The target is hydroxymethylpyrimidine kinase from Pseudomonadota.

Target sequence: MKRINALTIAGTDPSGGAGIQADLKAFSALGAYGTSVITALVAQNTRGVQSVYHIEPAFVAAQLDSVLSDVRIDSAKIGMLANADIVRAVGERLRHYKLPYVVLDTVMLAKSGDPLLAPEAVGSIRRELMPLVSIITPNLPEAAALLACAPAQNEIANA

Starting minibinder sequence: SKIIIIKKDDLEKIMKELIEEVKKGKEKGKSNRELIIELIKKMAEYLKKKIKGNDKILKILAALLMASFFEEVKEIIIN

Co-folded model of the target and the binder:
């Protein structure tokens, strides 16, 4: 009998409520084998984010290679991606390994409306990740940013 | 294949509706673990209308999406 193997590609949340921590808890509740690739170490609590330490893109790629060369992944969630270089590293590896189900849960703006991603990172997400994902869960500004390009026009025009 | 778009607002609305449905089980003595599993199953039923997949994969995708709404789910887990 084959178990379901799931991957989360995101930053940490030391409070355990989001990031790879929340994702791994969800995988465990369903009896899936959970794996993770860390894109950022985040110092945060319930009041907000105090500090972010970005992982080098080459090391994000190395983590991806370690997991994806060894574990057959059935589904993946992509959360916080800090910058365009990490986006490209993730995209290159996912193009190589061709995962069957990928969820992109973009976070481009804070609740305050402040941007969380640089504009060039949004462009990289459109070019590098959108062709590879199965589901995206944008808010309205994120949808406008991600779906402005021509490849997803029938999804943008959804009635 | 085509990308499935689930707007954050729609997902939030469905999540809140499902949480309210599941919280009725807490009044009937279900554990927080049982309520979380029930919530995941209900979200998977919603996803079944949008994507092809076996029940187990749909539940994993539901859990991935549910993790994005930790504040809303927290009411079930903590209290």
């Amino acid at each position: 009998m084959k178990r379901i193997n799931a991957l989360t590609i995101a930053g940490t949340d030391p409070s355990g409520g989001a990031g790879i921590q929340a994702d791994l808890k969800a995988f465990s509740a369903l009896g899936a084998y959970g794996t993770s690739v860390i894109t950022a170490l985040v110092a945060q609590n319930t009041r907000g984010v105090q500090s972010v330490y970005h992982i080098e893109p080459a090391f994000v790629a190395a983590q991806l290679d370690s997991v994806l060369s060894d574990v057959r992944i059935d589904s993946a969630k992509i959360g916080m991606l800090a910058n365009a270089d990490i986006v490209r590293a993730v995209g290159e590896r996912l193009r190589h390994y061709k995962l069957p189900y990928v969820v992109l849960d973009t976070v481009m703006l804070a609740k305050s409306g402040d941007p969380l991603l640089a504009p060039e990172a949004v462009g990289s997400i459109r070019r590098e990740l959108m062709p590879l994902v199965s589901i995206i869960t944008p808010n309205l500004p994120e949808a406008a940013a991600l779906l402005a390009c021509a490849p997803a026009q029938n999804e943008i025009a959804n009635a | 294949s085509k990308i499935i778009i689930i707007k954050k607002d729609d997902l939030e609305k469905i999540m809140k509706e499902l949480i309210e449905e599941v919280k009725k089980g807490k009044e009937k003595g279900k554990s927080n673990r049982e309520l979380i599993i029930e919530l995941i199953k209900k979200m998977a039923e919603y996803l079944k209308k949008k994507i092809k997949g076996n029940d187990k994969i749909l539940k994993i995708l539901a859990a991935l999406l549910m993790a994005s709404f930790f504040e809303e789910v927290k009411e079930i887990i903590i209290n």

All structures and changes in binding described here are predictions, not measurements.

We begin with K8R+F70Y+V73W. Binder Lys8 forms a salt bridge with target Asp105, Phe70 rests on target Gly17, and Val73 has no steady partner. Following these substitutions, predicted binding is enhanced, and the mutant becomes the working design. Arg8 adds a salt bridge to target Glu142 and a hydrogen bond to the Thr137 backbone. Tyr70 and Trp73 cover the target helix at Ala22, Lys25, Ala26 and Ala29. Any of these changes could contribute.

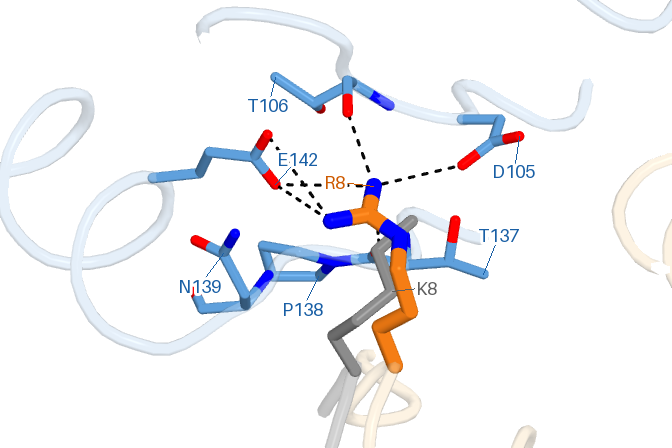
K8R, with the old side chain gray, the new one orange, and target residues including Asp105, Thr137 and Glu142 blue. Here and below, any dashes link polar atoms that lie close in one sampled model; a bond that most other predictions lack is treated as absent in the text.

Next is R8L+L11E+E71M. Binder Arg8 pairs with target Asp105 and Glu142, Leu11 lies against target Thr137, and Glu71 against target Gly17. When these substitutions enter the working design, predicted binding declines sharply. No reliable pose emerges, so we cannot inspect the new contacts or assign the loss to one position.

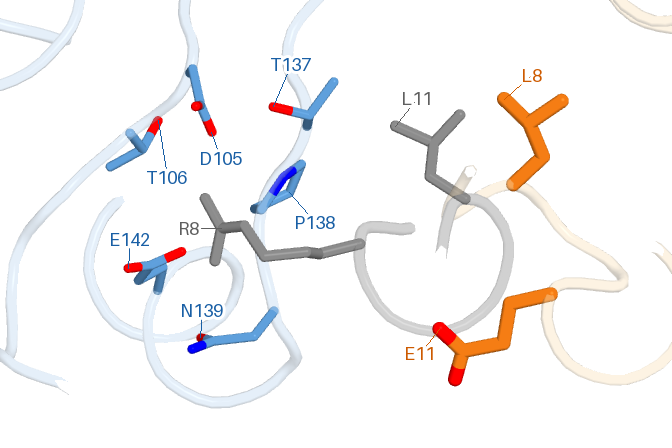
R8L and L11E laid onto the earlier pose, near target Asp105, Thr137 and Glu142.

Y70I replaces the binder ring lying across target Ala22, Lys25 and Ala26. This mutant's computed binding is weaker than that of the working design. Ile70 reaches target Gly17 but gives up Ala26, and binder Met66 loses target Leu30. A broad ring probably covers this helical surface better than a short, branched side chain.

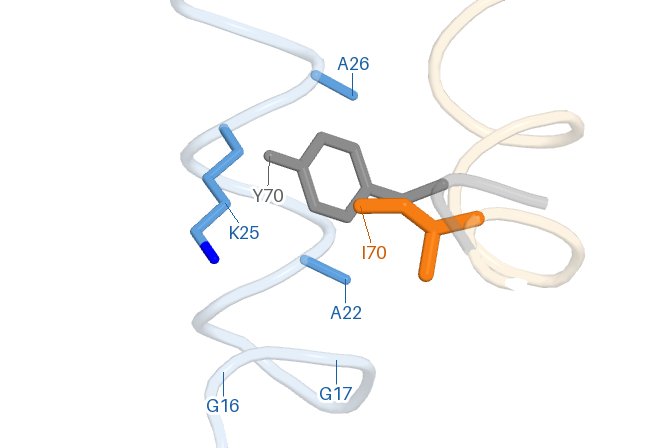
Y70I beside target Gly17, Ala22, Lys25 and Ala26.

N54S alters a binder loop residue with no steady target contact. The expectation is that it leaves binding essentially unchanged. Ser54 also stays clear of the target, which plausibly explains the indifference, and we keep Asn54.

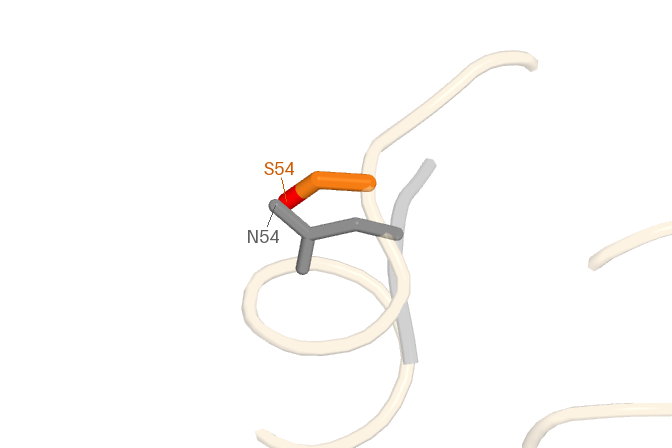
N54S, with no target residue near enough to draw.

A67I enlarges a binder residue that sits against target Asp23 and Lys77. According to the structural model, it decreases binding. Ile67 adds target Ala26 and Phe27, but binder Arg8 loses target Glu142 and binder Met66 loses target Leu30. The extra bulk may shift the binder, so that local gains cost contacts elsewhere.

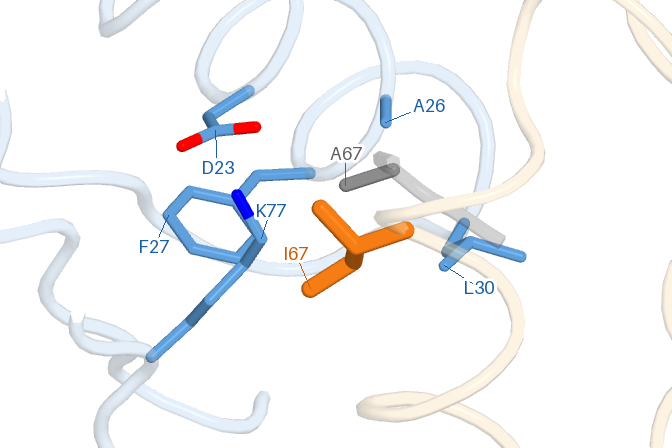
A67I among target Asp23, Ala26, Phe27 and Lys77.

L61K changes a binder leucine that leans on Ile135 of the target. Following this substitution, predicted binding is reduced. Lys61 touches target Tyr101 and Ile135, while binder Ile51 loses its hold on Ile135. A charge is probably unwelcome in this hydrophobic cluster, where it has no acidic partner.

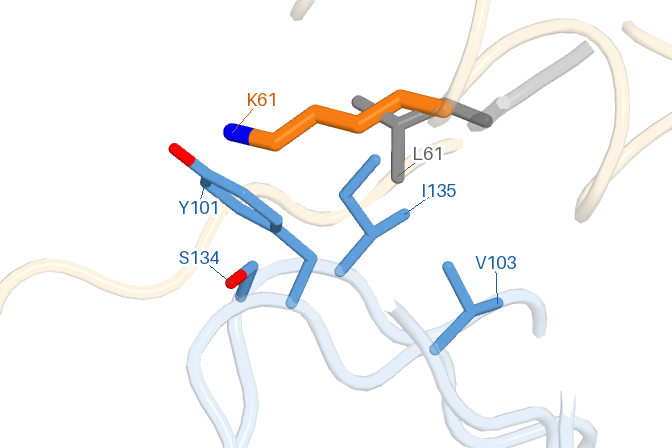
L61K near target Tyr101 and Ile135.

In I6A+S68A, binder Ile6 starts out against target Ile135, and Ser68 hydrogen-bonds to target Asp105. When both become alanine, modelled binding declines steeply. Ala6 keeps the backbone hydrogen bond to target Ile136 but no longer covers Ile135, and Ala68 has no hydroxyl to offer Asp105. Binder Arg8 also loses several contacts. Either truncation could be responsible.

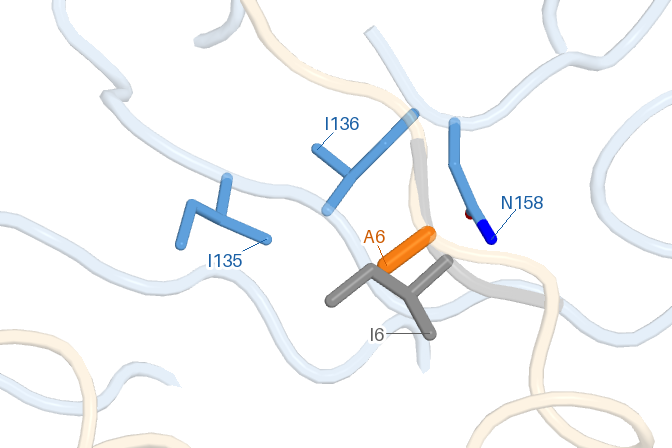
I6A beside target Ile135 and Ile136.

Now consider K7R+R8Q+L64F. Binder Lys7 only grazes target Pro138, Arg8 bridges target Asp105 and Glu142, and Leu64 nestles against target Phe27, Ser75 and Val103. This mutant is predicted to bind more weakly than the working design. Arg7 remains peripheral, and Gln8 loses the salt bridges. Phe64 spreads onto target Ala6, Ala76 and Lys77, while binder Ala67 loses Lys77. Crowding by the ring is plausible, but the effects are not separated.

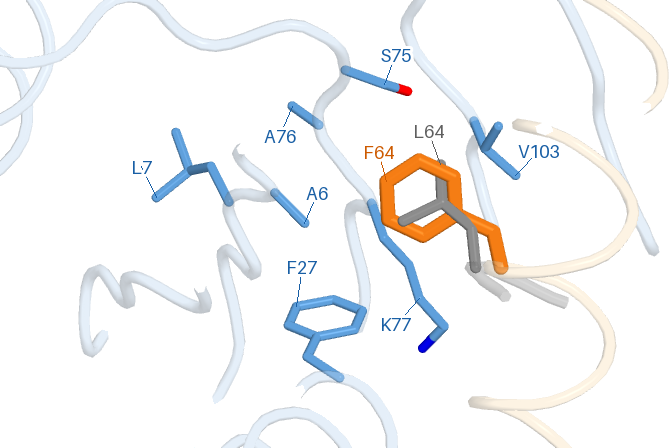
L64F among target Ala6, Phe27, Ser75, Lys77 and Val103.

L64K+S68T changes the binder leucine on target Phe27, Ser75 and Val103, and the serine bonded to target Asp105. The prediction is that binding weakens greatly. Lys64 hydrogen-bonds to Ser75 but leaves Phe27, and Thr68 touches Asp105 without the hydrogen bond. Both that lost bond and a partly buried positive charge near target Lys77 could be costly.

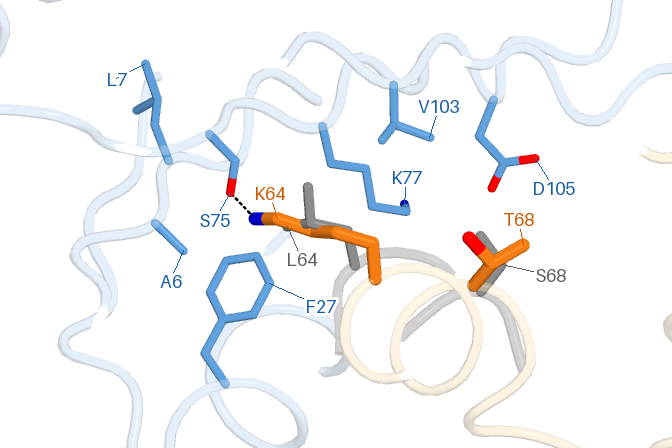
L64K and S68T near target Phe27, Ser75, Lys77 and Asp105.

I36S shrinks a binder residue that just brushes target Ala29 and Leu30. According to the model, binding is about the same. Ser36 is equally marginal, suggesting that this position contributes little to the interface. Ile36 stays.

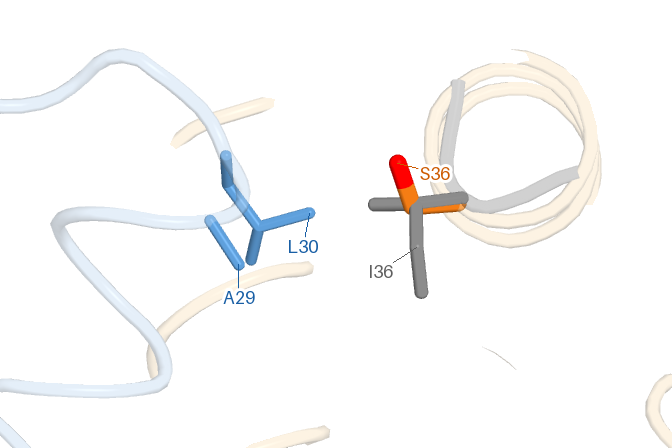
I36S near target Ala29 and Leu30.

I6L+L64W+S68G alters the binder residues that meet target Ile135, the Phe27 and Val103 pocket, and Asp105, respectively. Following these substitutions, predicted binding is greatly reduced. Leu6 preserves the isoleucine's contacts, whereas Gly68 loses Asp105. Trp64 presses against the target strand from Ala6 to Thr8, and binder Ala67 loses target Lys77. Suspicion falls on the large ring and the missing hydroxyl, though neither is isolated here.

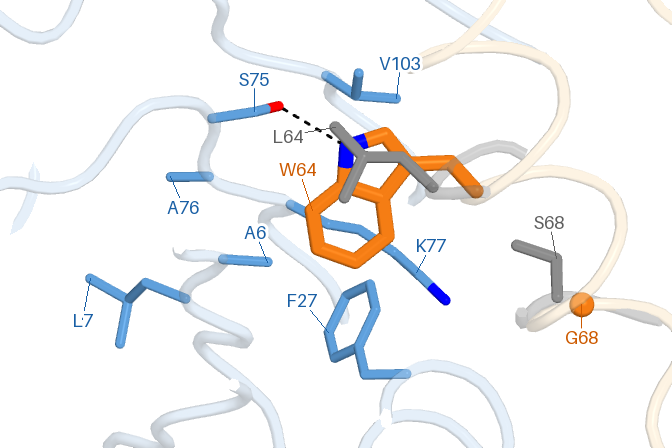
L64W and S68G near target Ala6, Leu7, Phe27 and Lys77.

I6W+L64K again replaces binder Ile6, which covers target Ile135, and Leu64, which meets target Phe27, Ser75 and Val103. When the pair is introduced, predicted binding falls sharply. The mutant has no dependable pose from which to read a cause. Both mutants carrying Lys64 have fared badly, but each has a second substitution.

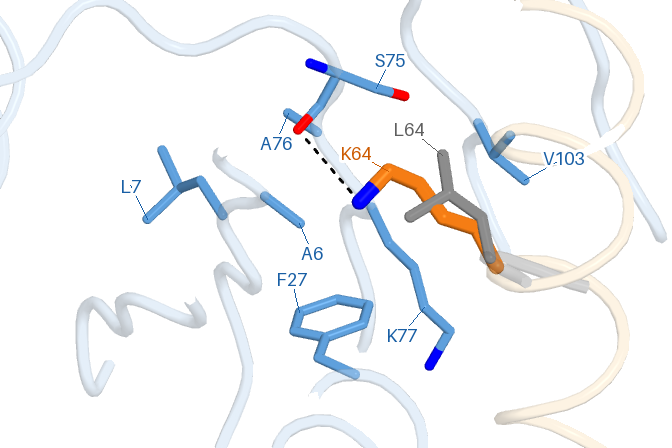
L64K with target Phe27, Ser75, Lys77 and Val103.

L64W alone tests the binder leucine's site against target Phe27, Ser75 and Val103. Its computed binding is far weaker than that of the working design. Trp64 touches much more of the target, including Ala6, Leu7 and Thr8, and hydrogen-bonds to Ser75, yet binder Ala67 again loses target Lys77. The ring is probably too large for the pocket. Notice that more contact need not mean a better fit.

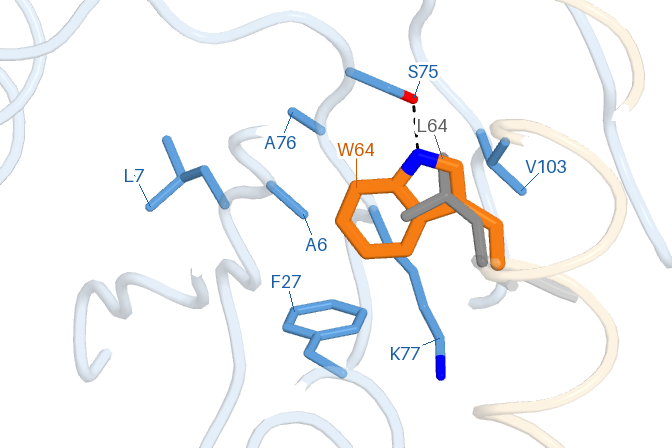
L64W among target Ala6, Leu7, Phe27, Ser75 and Lys77.

R8M+L11F replaces binder Arg8, with its salt bridges to target Asp105 and Glu142, and Leu11, which rests on target Thr137. The pair is expected to weaken binding greatly. Met8 retains only contact with Thr137, losing even the backbone hydrogen bond to target Pro138, and Phe11 finds no steady partner. This end of the binder appears to loosen, through either substitution or both.

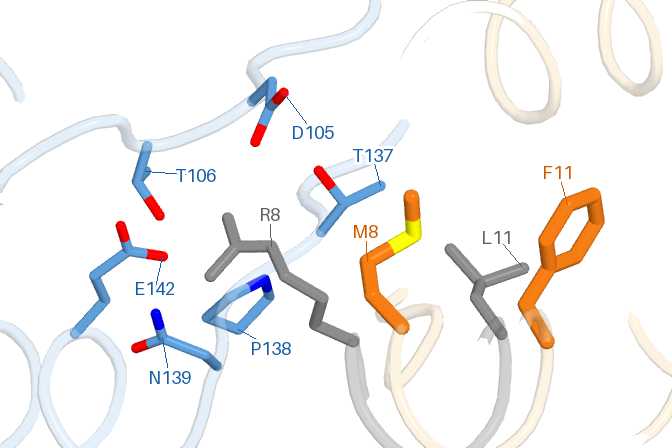
R8M and L11F near target Asp105, Thr137, Pro138 and Glu142.

K56R changes a binder lysine that lies against target Ile4. According to the structural model, it increases binding, and the mutant becomes the working design. Arg56 forms a salt bridge with target Asp74 and a hydrogen bond to the backbone of target Lys2. Its guanidinium group offers several donors, and these interactions apparently outweigh the like charge of nearby target Arg72.

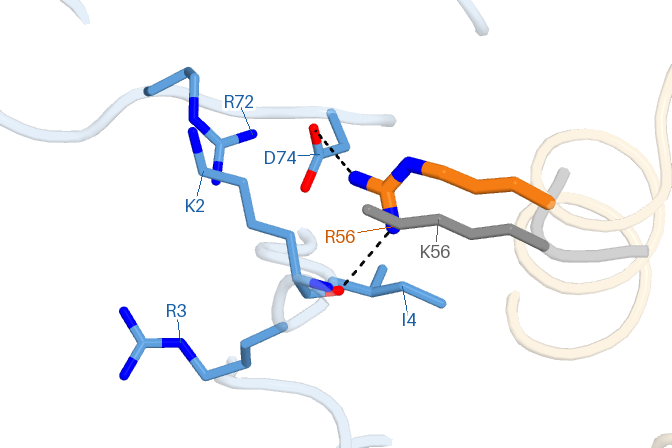
K56R near target Lys2, Ile4, Arg72 and Asp74.

R8E reverses the charge of the binder residue paired with target Asp105 and Glu142. Following this substitution, predicted binding is essentially unaltered, and Arg8 is retained. Glu8 loses both salt bridges and sits near the like-charged Glu142, but touches target Asn139 and keeps the backbone bond to Pro138. The contacts do not explain this tolerance. Evidently the salt bridges are dispensable, so the earlier losses involving position 8 may owe more to the accompanying substitutions, such as those at binder Leu11.

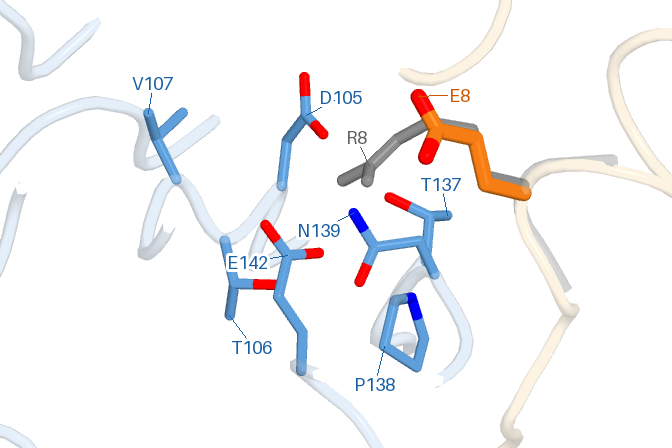
R8E near target Asp105, Pro138, Asn139 and Glu142.

In I6L+L61V, both original binder residues touch target Ile135, and Leu61 also meets target Tyr101. When the pair is introduced, modelled binding holds steady, and the working design stays as it is. Leu6 and Val61 keep those contacts, although binder Ile51 and Leu65 lose Ile135. This patch seems to accept modest changes of shape among aliphatic side chains.

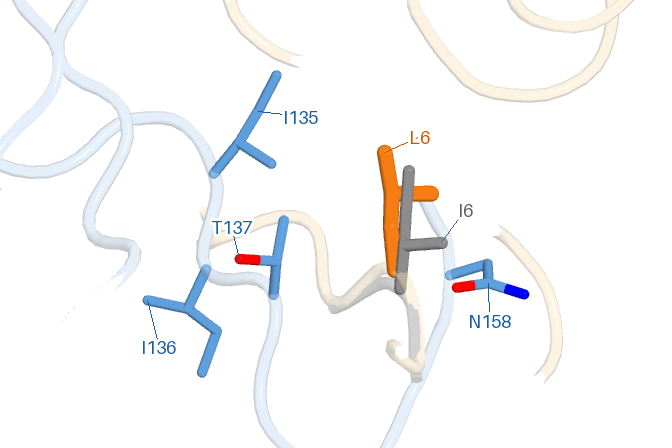
I6L beside target Ile135 and Ile136.

I36Q+L65H replaces binder Ile36, now touching target Leu30, and Leu65, which sits on target Val103 and Ile135. This mutant is predicted to bind far more weakly than the working design. Gln36 makes no steady contact, and His65 shifts to target Thr137. Binder Leu61 loses Ile135, and binder Arg56 loses its salt bridge to target Asp74. Since serine was tolerated at position 36, a polar histidine disturbing the hydrophobic cluster is the likelier cause.

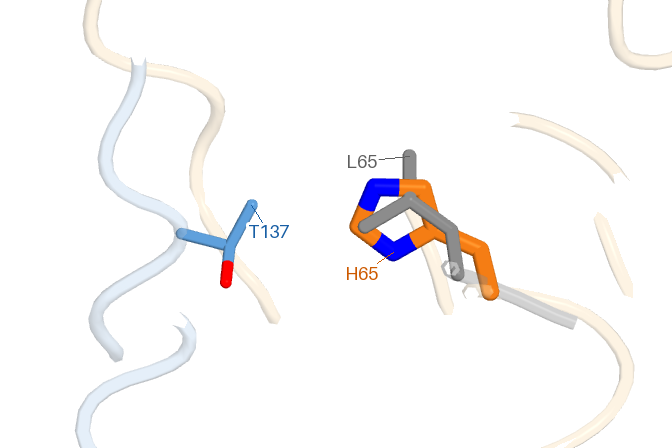
L65H near target Thr137, with the old binder laid onto the new pose.

A63I+L64Q changes binder Ala63, which touches target Leu30, and Leu64, which meets target Phe27, Ser75, Ala76 and Val103. The prediction is that binding strengthens greatly, and both substitutions are kept. Ile63 covers Phe27 as well as Leu30. Gln64 still touches Phe27, and hydrogen-bonds to the backbones of target Leu7 and Ser75 and to the Ser75 side chain. A slim, neutral amide may satisfy the pocket's polar groups without an aromatic ring's bulk or lysine's charge. Neither substitution is tested alone, so the credit belongs to the pair.

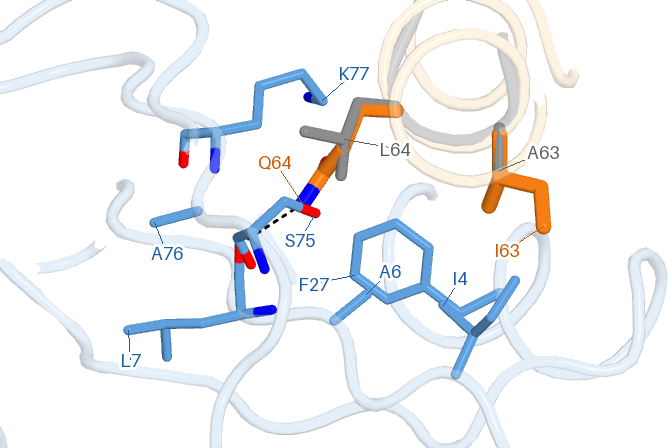
A63I and L64Q among target Leu7, Phe27, Ser75 and Lys77.

The best design overall carries K8R+K56R+A63I+L64Q+F70Y+V73W. It has a confidently modelled interface and is predicted to bind far better than the starting design.

Final sequence: SKIIIIKRDDLEKIMKELIEEVKKGKEKGKSNRELIIELIKKMAEYLKKKIKGNDRILKILAIQLMASFYEEWKEIIIN

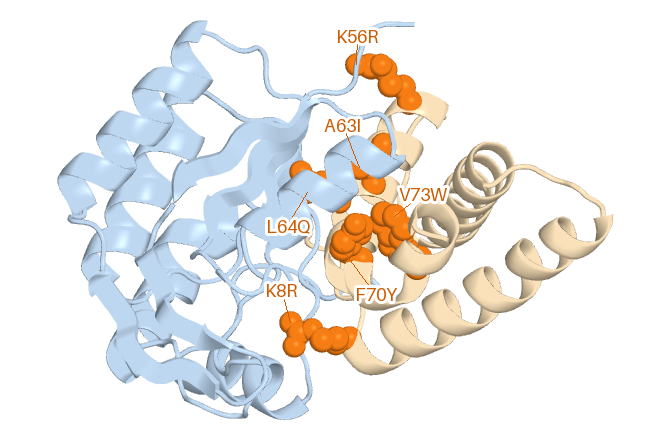
The final complex, with the target pale blue, the binder pale orange, and side chains that differ from the start as orange spheres.

What, then, does this target want? The predictions favor a binder whose residues 4, 6 and 8 make backbone hydrogen bonds to target Ser134, Ile136 and Pro138. Around target Ile135 they favor medium-sized aliphatic side chains at binder positions 6, 61 and 65, with leucine best kept at 11 against target Thr137. Arginine suits binder position 8, although glutamate does about as well.

Along the binder's third helix, the predictions favor arginine at 56 to reach target Asp74, and isoleucine at 63 over target Phe27 and Leu30 together with glutamine at 64 to bond with target Leu7 and Ser75. They also favor a small alanine at 67, serine at 68 facing target Asp105, and aromatic rings at 70 and 73 across the target helix around Ala26. Binder positions 36 and 54 appear to matter little.

The clearest things to avoid, each tested alone, are tryptophan at binder position 64, lysine at 61, and isoleucine at 67 or 70. Phenylalanine or lysine at 64, histidine at 65, and replacing Leu11 or Ser68 are also disfavored, though that evidence comes only from combined substitutions.